# Editing an antibody Fv against an ASCH domain-containing protein

The starting design is an antibody Fv whose heavy chain (HC) and light chain (LC) both meet the target, an ASCH domain-containing protein from Rhodobacterales.

Target: MATLHLPLKGVYFDQIKSGEKVEEYRLATPFWVKRIEGREYDGIELAKGYPPKGDTSRRITRQWRGYRKTTITHPHFGPDPVEVYAIRVNP

Starting design: VH: QVQLVQSGSELKKPGASVKVSCKASGYTFTDYFLHWVRQAPGQGLEWMGWINTNTGETTYADDFKGRFVFSLDTSVSTAYLQISSLKAEDTAVYYCARNSRLNRELVYWGQGTLVTVSS VL: DIVMTQSPLSLPVTPGEPASISCKSSQSLYNEYFEVQSLAWYLQKPGQSPQLLIYWASTRFSGVPDRFSGSGSGTDFTLKISRVEAEDVGVYYCKQSKGLWAFGQGTKLEIK

Predicted complex (target, then binder):
């Protein structure tokens, strides 16, 4: 089994690191459908942006605890609901 | 199956009003926004705005603030476009359209309603 | 307001030949949170309501033939048809959903 890699914007990475953010959202793009739908992983590697290999200060790991399919609204995307994968990234 | 069925064509004189209906079926009406799109004869598509079918909240494109009013009757799953003080330049086909929760794009369209404003 | 500019406005094409349509926006259409381009392509065939072809700049909508492809990012986008067929005639519109929504002016594709 493999590790799911999630690159993130710095503010969202920091929120996950602190435990403030418990789910990470991805749109159902063809890329994410292939990687998430019906899949199981050994763990999750979260990265602050796209750090060079070996930069541990911008990487954290989490246990894979699955995902749910849900609908959210997001102020920076639009007022109408959108379907997402909600990946659990903290207990 | 998702369907949007619009009211029939209208012939109006300048200064009158018109109310175009868009009846939805095949889904939960209040779960999706409805959009209105105008197309004048021989011209391109113009996004007019949307209405939140759950709250009734509206957003209008700048060119459609004023004489154009979106409304709802959720008891019959119907959205309305009302145009007051009709002008000759309001002559157009008016479409209603529903977004998709997958991608927010306009996937389901009504057949269009021709409104003709002529003296 | 985000202005959408298409070119060309008229595109006569010989059947079997490729076609390319440009769409430029006055501001970036990139959504930083979801990392998608808020750009779609629609086709309106003669006498029909518009239909979605491409969303997120490059994702084909269900049922759209693979001869249609979209590309681009930021402010510059392209729709390509690898081999034009007679059924492809109509008017193509780009549309942005980053701000208040807006269509481009349309590109009329005709068989010459």
């Amino acid at each position: 089994m493999a590790t799911l890699h999630l690159p993130l914007k710095g503010v969202y990475f920091d929120q996950i690191k602190s435990g403030e953010k418990v789910e990470e959202y991805r749109l159902a793009t063809p890329f994410w459908v292939k990687r998430i739908e019906g899949r199981e992983y050994d763990g999750i590697e979260l990265a602050k942006g796209y750090p060079p290999k070996g930069d541990t200060s911008r990487r954290i790991t989490r246990q894979w605890r699955g995902y749910r399919k849900t609908t959210i609204t997001h102020p920076h995307f639009g007022p109408d609901p959108v379907e997402v994968y909600a990946i659990r990234v903290n207990p | 199956q998702v369907q949007l069925v619009q009211s029939g064509s209208e012939l109006k004189k300048p200064g009158a009003s018109v109310k175009v209906s868009c009846k939805a079926s095949g889904y939960t009406f209040t779960d999706y926004f409805l959009h209105w799109v105008r197309q004048a004869p021989g011209q391109g598509l113009e996004w007019m705005g949307w209405i939140n079918t759950n709250t009734g909240e509206t957003t209008y494109a700048d060119d459609f603030k004023g004489r154009f009013v979106f409304s709802l009757d959720t008891s019959v799953s119907t959205a309305y476009l009302q145009i007051s003080s009709l002008k000759a330049e309001d002559t157009a086909v008016y479409y209603c359209a529903r977004n998709s929760r997958l991608n927010r794009e306009l996937v389901y369209w009504g057949q269009g309603t021709l409104v003709t404003v002529s003296s | 307001d985000i202005v959408m500019t298409q070119s060309p406005l008229s595109l006569p094409v010989t059947p079997g030949e490729p076609a390319s349509i440009s769409c430029k926006s006055s501001q970036s259409l990139y959504n930083e949170y979801f990392e998608v381009q808020s750009l779609a392509w629609y086709l309106q065939k003669p006498g029909q309501s518009p239909q979605l072809l491409i969303y997120w700049a490059s994702t084909r909508f269900s049922g759209v033939p693979d001869r249609f492809s979209g590309s681009g990012s930021g402010t510059d986008f392209t729709l390509k048809i690898s081999r034009v067929e007679a059924e492809d005639v109509g008017v193509y519109y780009c549309k942005q959903s980053k701000g208040l929504w807006a269509f481009g002016q349309g590109t009329k594709l005709e068989i010459k």

Residues are numbered sequentially along each chain, not by an antibody scheme. All structures and binding changes here are computational predictions, not experimental observations.

The HC sits over a target loop, with HC Phe33 and Trp50 against its Pro79 and HC Asn99 and Arg104 bonding to its Asp80. HC Arg101 pairs backbone to backbone with target Glu83. On the LC, CDR-L1 covers target Tyr12, Leu27, His74 and Phe77, while CDR-L2 lies along target Ala28 to Pro30.

Each mutant is built from, and compared with, the best design so far: the incumbent.

## LC S38Q

The LC S38Q edit is predicted to be beneficial. Ser38, in CDR-L1, has no consistent contact with the target, whereas the longer glutamine reaches target Phe77. HC Arg104 also gains contact with target Val82. The extra reach probably fills space beside the aromatic ring, and this mutant becomes the incumbent.

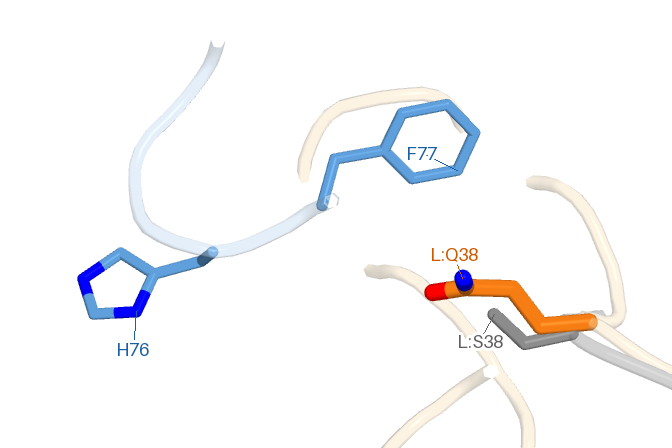
LC S38Q near target His76 and Phe77, with the old side chain gray, the new one orange and target residues blue. Only one of the repeated predictions is pictured each time, with dashes for its possible hydrogen bonds; the description keeps to bonds found in a majority of the models.

## LC F34Y

With LC F34Y, the mutant ranks far worse and is dropped. In CDR-L1, Phe34 nestles among target Leu27, His74, Phe77 and Val84. Tyrosine loses Val84, while LC Asn31 loses target Phe77 and LC Trp56 loses target Leu27. This largely nonpolar pocket seems to accommodate an added hydroxyl poorly.

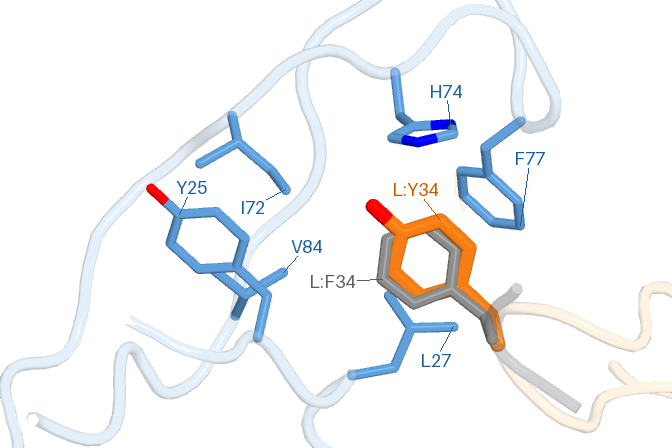
LC F34Y among target Leu27, His74, Phe77 and Val84.

## LC E35D

LC E35D is predicted to be neutral. Glu35, in CDR-L1, hydrogen-bonds to target Tyr50. Aspartate keeps the charge but is one carbon shorter and loses the bond, which apparently contributes little. The incumbent keeps its glutamate.

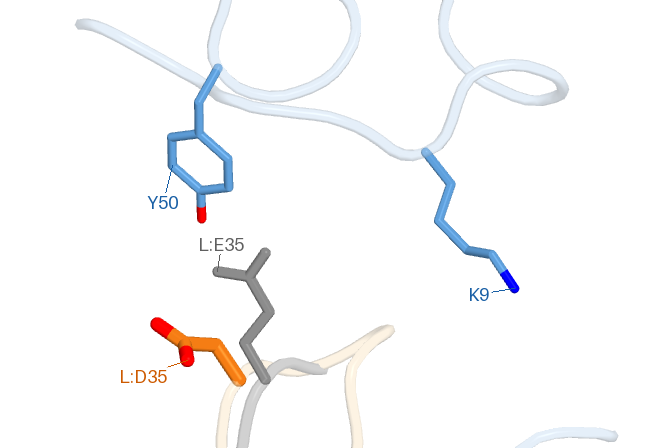
LC E35D with target Lys9 and Tyr50.

## LC N31H and LC W56F

Together, LC N31H and LC W56F are predicted to stabilize the complex. In CDR-L1, Asn31 touches target Phe77 and hydrogen-bonds to the backbone of target His76; histidine gives up that bond and rests against target His74 and Phe77. In CDR-L2, the smaller Phe56 keeps target Leu27 and Thr29 but trades Ala28 for Phe77.

Elsewhere, HC Leu102, LC Glu32 and LC Tyr33 gain contact with target Ala28, Lys9 and Glu24, respectively, while HC Asn99 loses its bond to target Asp80. Gathering rings around Phe77 may help, although neither edit can be credited alone. Both are carried forward.

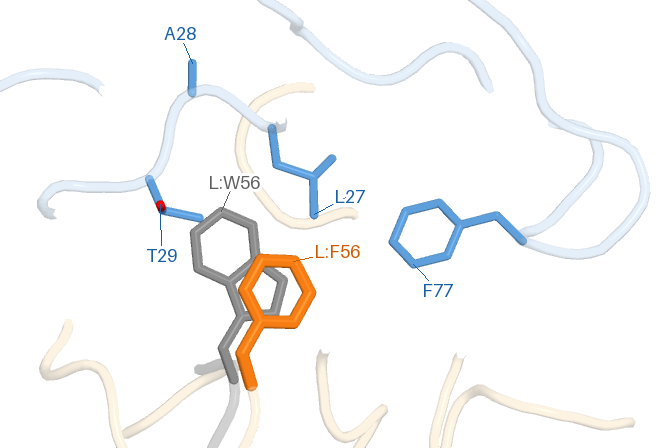
LC W56F beside target Leu27, Ala28, Thr29 and Phe77.

## HC R104E

HC R104E is predicted to be strongly deleterious. Arg104, in CDR-H3, forms a salt bridge with target Asp80, lies against target Phe77 and hydrogen-bonds to its backbone. The mutant cannot be placed reliably on the target, so its contacts are unknown. Putting a negative charge beside Asp80 plausibly turns attraction into repulsion. Arginine stays.

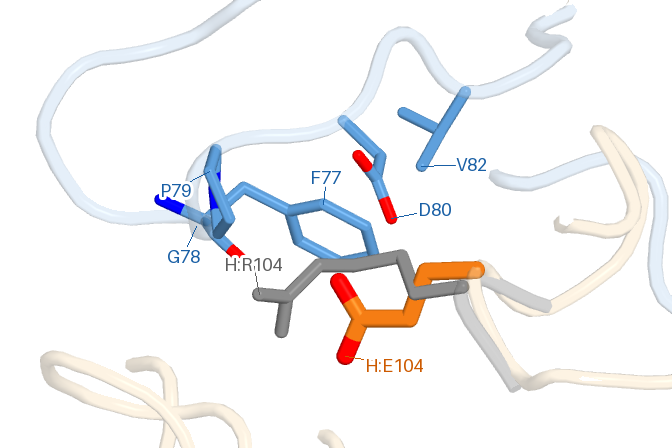
HC R104E by the target stretch from Phe77 to Asp80, with Val82.

## HC F33N and HC R104Y

The mutant combining HC F33N and HC R104Y ranks far worse, with no trustworthy binding geometry, and is discarded. Phe33, in CDR-H1, covers target Pro79 and Asp80, and asparagine offers much less surface. Tyrosine at HC 104 cannot reproduce the salt bridge to Asp80. Both edits alter the hold on one target loop, and their effects cannot be separated here.

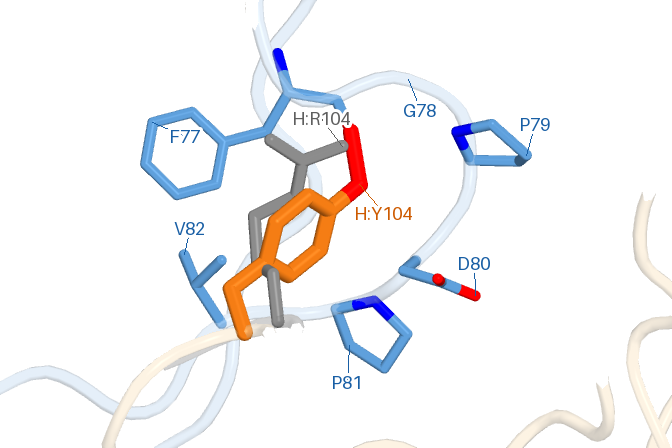
HC R104Y alongside target Phe77 through Val82.

## LC Y33N

LC Y33N is predicted to destabilize the complex greatly. In the incumbent, this CDR-L1 tyrosine contacts target Tyr12, Glu24, Tyr25 and His74, hydrogen-bonding to Glu24 and the backbone of Tyr25. The mutant's placement is uncertain. Asparagine can form hydrogen bonds too, but presumably lacks the reach and broad ring this site needs, so tyrosine remains.

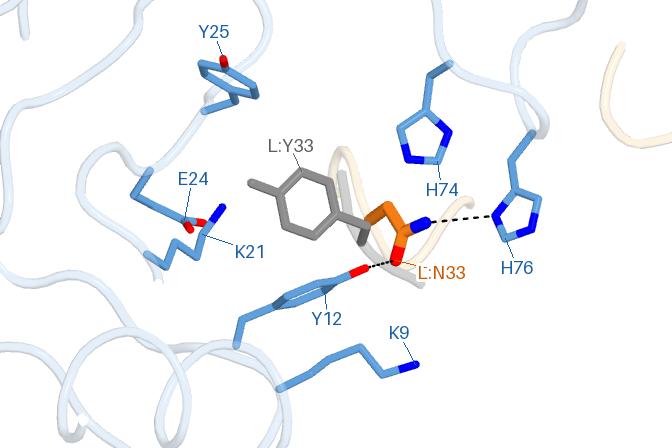
LC Y33N with target Tyr12, Glu24, Tyr25 and His74.

## HC R104L and LC F34Y

Pairing HC R104L with LC F34Y gives a mutant that ranks far worse, and neither edit is kept. The model finds no dependable arrangement for the complex. Leucine cannot supply arginine's polar bonds to target Asp80 and Phe77, while tyrosine brings a hydroxyl to the pocket by target Leu27 and Val84. Since F34Y was already costly alone, the effect of leucine remains unresolved.

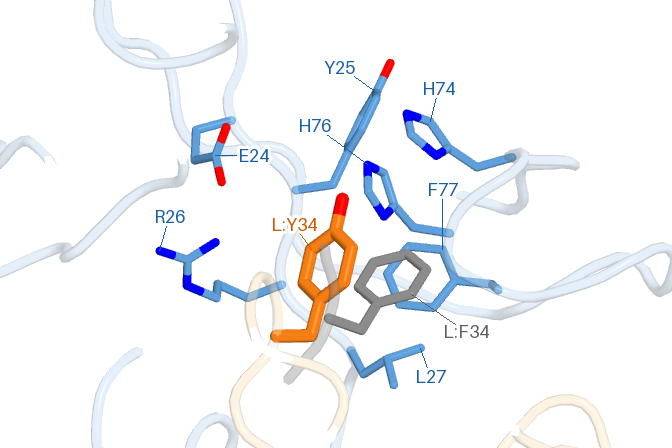
LC F34Y near target Leu27, His74 and Phe77.

## HC L102R

HC L102R ranks better. Leu102, in CDR-H3, simply leans against target Ala28. Arginine hydrogen-bonds to that residue's backbone and forms a salt bridge with target Glu83. A long, positively charged side chain appears to use polar partners that leucine leaves unengaged. This mutant takes over as the incumbent.

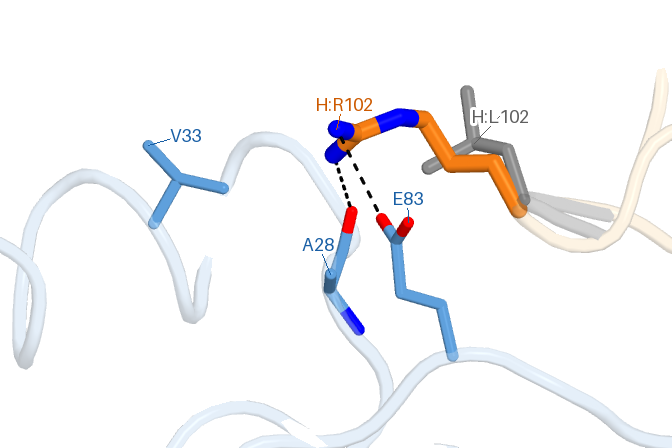
HC L102R with target Ala28, Val33 and Glu83.

## HC W50Y and LC Y55N

The combination of HC W50Y and LC Y55N is predicted to be deleterious. In CDR-H2, tyrosine preserves tryptophan's contact with target Pro79. In the LC framework, Tyr55 only grazes target Pro30, and asparagine makes no lasting contact.

The HC contacts also shift. Its His35 and Asn99 gain hydrogen bonds to target Asp80, and its Phe33 reaches target Pro81. However, HC Arg101 loses Pro81, HC Arg102 loses its bond to target Ala28, and HC Arg104 fits less closely against Asp80. The gains apparently fail to offset the losses, though the responsible edit is unclear. Both are set aside.

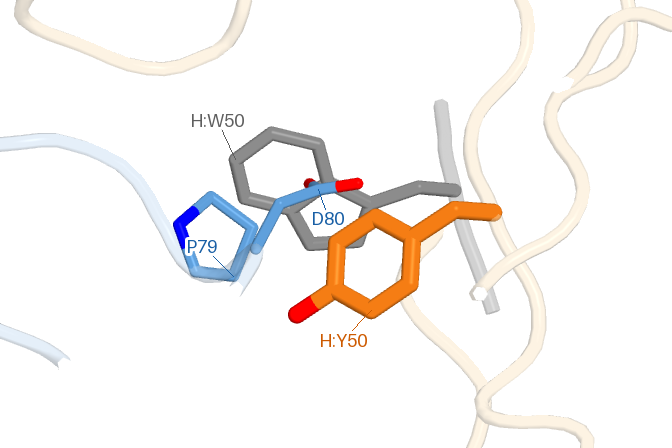
HC W50Y next to target Pro79 and Asp80.

## LC F34Y

Made alone in the current incumbent, LC F34Y is predicted to be strongly deleterious. Tyrosine picks up target Tyr25 but again loses Val84. LC Gln38 gains a backbone hydrogen bond to target Phe77, yet LC His31 loses target Pro75 and His76, and LC Val36 loses Phe77. The repeated loss of Val84 suggests that the hydroxyl prevents the ring from seating as well. Phenylalanine is retained.

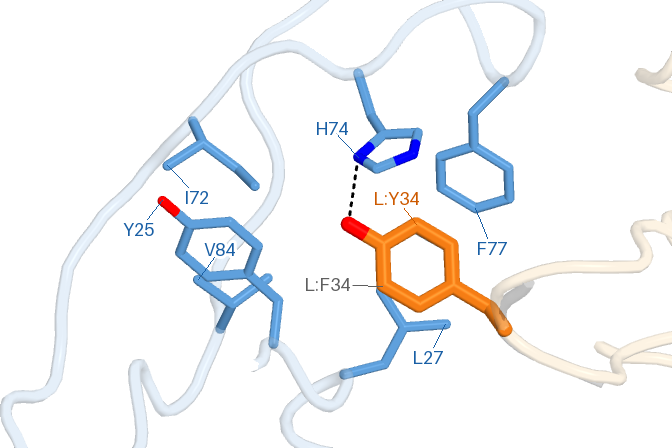
LC F34Y surrounded by target Tyr25, Leu27, His74, Phe77 and Val84.

## LC H31V

The LC H31V mutant ranks far worse. In the incumbent, His31 lies against target His74, His76 and Phe77 and hydrogen-bonds to the backbone of target Pro75. Valine keeps only Phe77. Nearby, LC Tyr33 loses target Glu24 and LC Val36 loses Phe77, although LC Gln38 gains a bond to Phe77's backbone. Asparagine and histidine can each bond to this loop's backbone; valine's side chain cannot, which may explain the cost. Histidine stays.

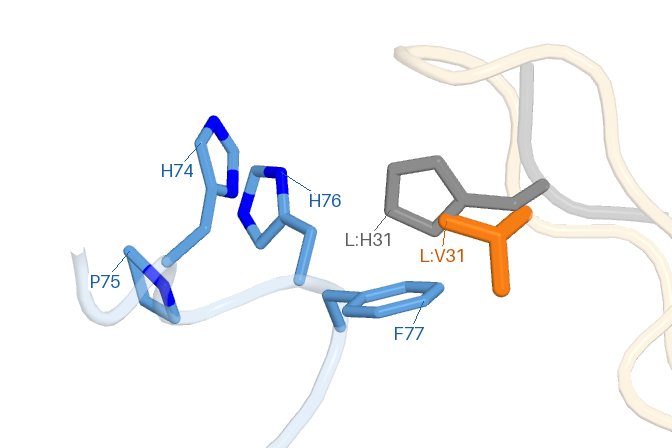
LC H31V beside target His74, Pro75, His76 and Phe77.

## LC T59K

LC T59K is predicted to destabilize the complex and is not adopted. Thr59, in CDR-L2, rests against target Pro30, while lysine finds no steady partner. LC Gln38 gains a hydrogen bond to the backbone of target Phe77, without rescuing the mutant. A compact side chain probably suits the proline better than a flexible, charged one.

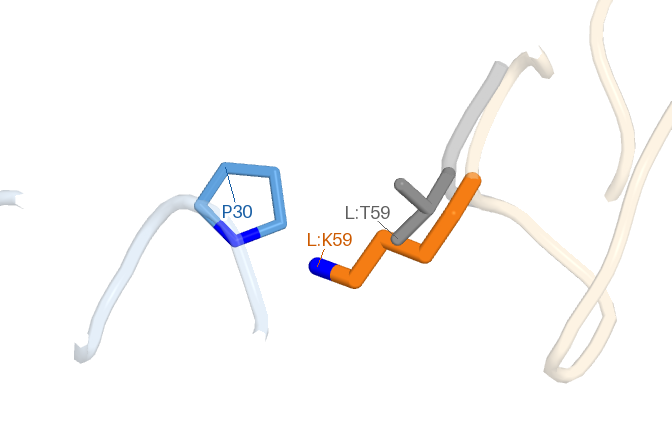
LC T59K near target Pro30.

## HC N99Y

For HC N99Y, the predicted effect is strongly deleterious. By now Asn99, in CDR-H3, only brushes target Asp80, yet with tyrosine the complex cannot be modelled with confidence. The slight original contact does not explain this; a bulky ring may crowd the target loop or distort CDR-H3. The incumbent stands.

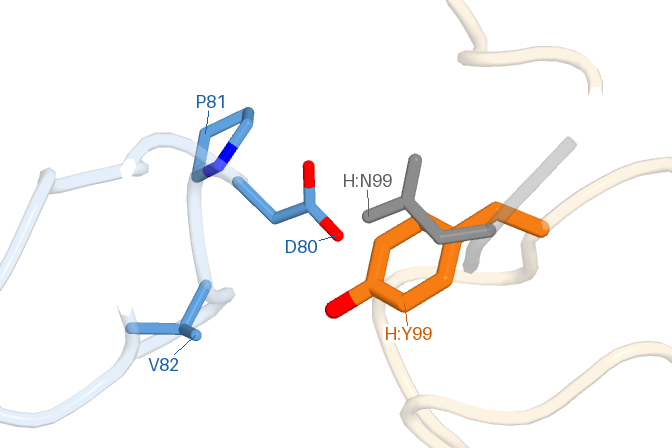
HC N99Y with target Asp80, Pro81 and Val82.

## HC F33N

On its own, HC F33N ranks worse. Asparagine exchanges phenylalanine's contact with target Pro79 and Asp80 for a hydrogen bond to Asp80. Meanwhile, HC Arg104 loses its salt bridge and close fit with Asp80, and HC Arg101 loses target Pro81. The ring seems to position the loop for its neighbors, a role the new bond does not fill, so phenylalanine stays.

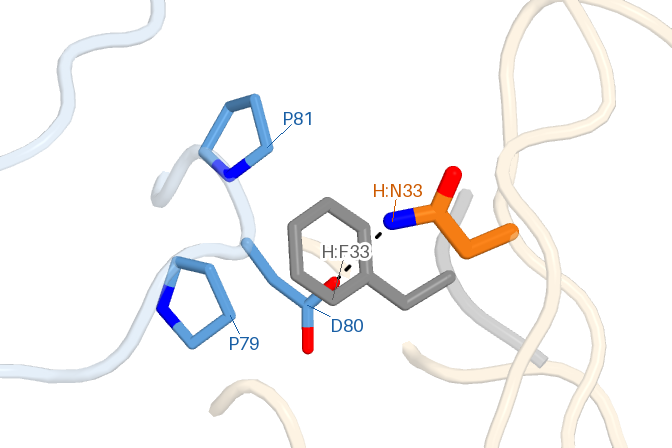
HC F33N by target Pro79, Asp80 and Pro81.

## LC Y55K

LC Y55K is predicted to destabilize the complex greatly and is rejected. Lysine loses the framework tyrosine's glancing contact with target Pro30, and HC Arg101 loses target Pro81. These modest changes hardly account for so large an effect. Tyrosine may support the surrounding binder loops, which would also fit the earlier mutant containing Y55N.

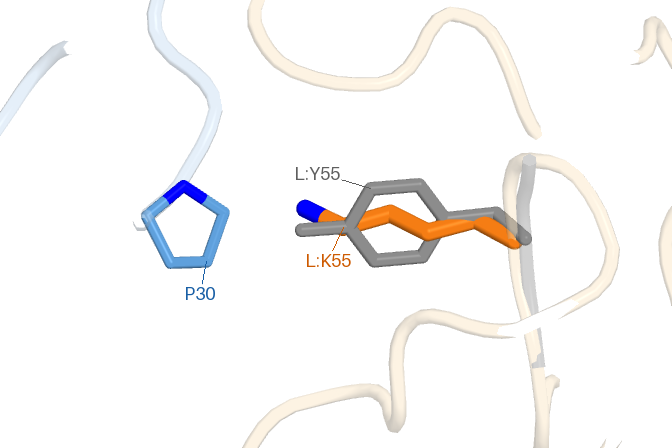
LC Y55K with target Pro30.

## The resulting design

The best design carries LC S38Q, LC N31H, LC W56F and HC L102R. It ranks far better than the start, and its interface is predicted with confidence.

Final design: VH: QVQLVQSGSELKKPGASVKVSCKASGYTFTDYFLHWVRQAPGQGLEWMGWINTNTGETTYADDFKGRFVFSLDTSVSTAYLQISSLKAEDTAVYYCARNSRRNRELVYWGQGTLVTVSS VL: DIVMTQSPLSLPVTPGEPASISCKSSQSLYHEYFEVQQLAWYLQKPGQSPQLLIYFASTRFSGVPDRFSGSGSGTDFTLKISRVEAEDVGVYYCKQSKGLWAFGQGTKLEIK

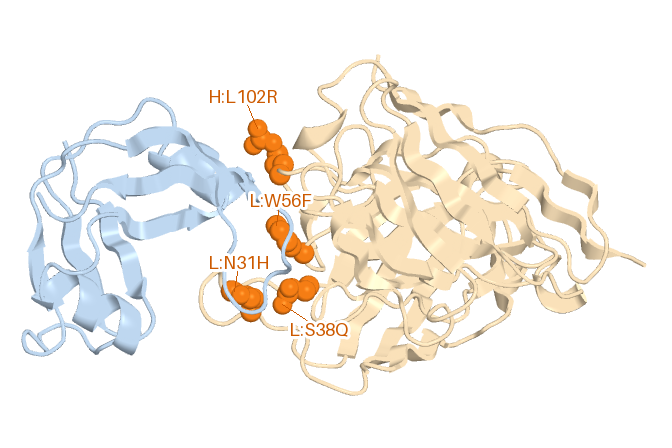
The whole final complex, with the target pale blue, the binder pale orange and side chains that differ from the start as orange spheres.

## What this target wants from a binder

The predictions favor close packing around target Phe77 and Leu27. That means phenylalanine at LC 34, reaching target Val84, and the longer glutamine at LC 38. Histidine at LC 31 and phenylalanine at LC 56 are favored as a pair. LC 33 calls for tyrosine, whose ring and hydrogen bonds suit target Tyr12, Glu24 and Tyr25.

On the HC, the model favors positive charge facing the target's acids: Arg104 for Asp80 and Arg102 for Glu83. HC Phe33 supplies an aromatic surface over target Pro79, alongside HC Trp50.

The predictions argue against a hydroxyl at LC 34, negative charge at HC 104, valine at LC 31, and asparagine in place of the ring at LC 33 or HC 33. They also disfavor lysine at LC 55 or 59, near target Pro30, and a bulky ring at HC 99. LC 35 tolerates either acidic residue. A residue with little target contact is not necessarily free to change, and a new hydrogen bond may not repay the contacts it displaces.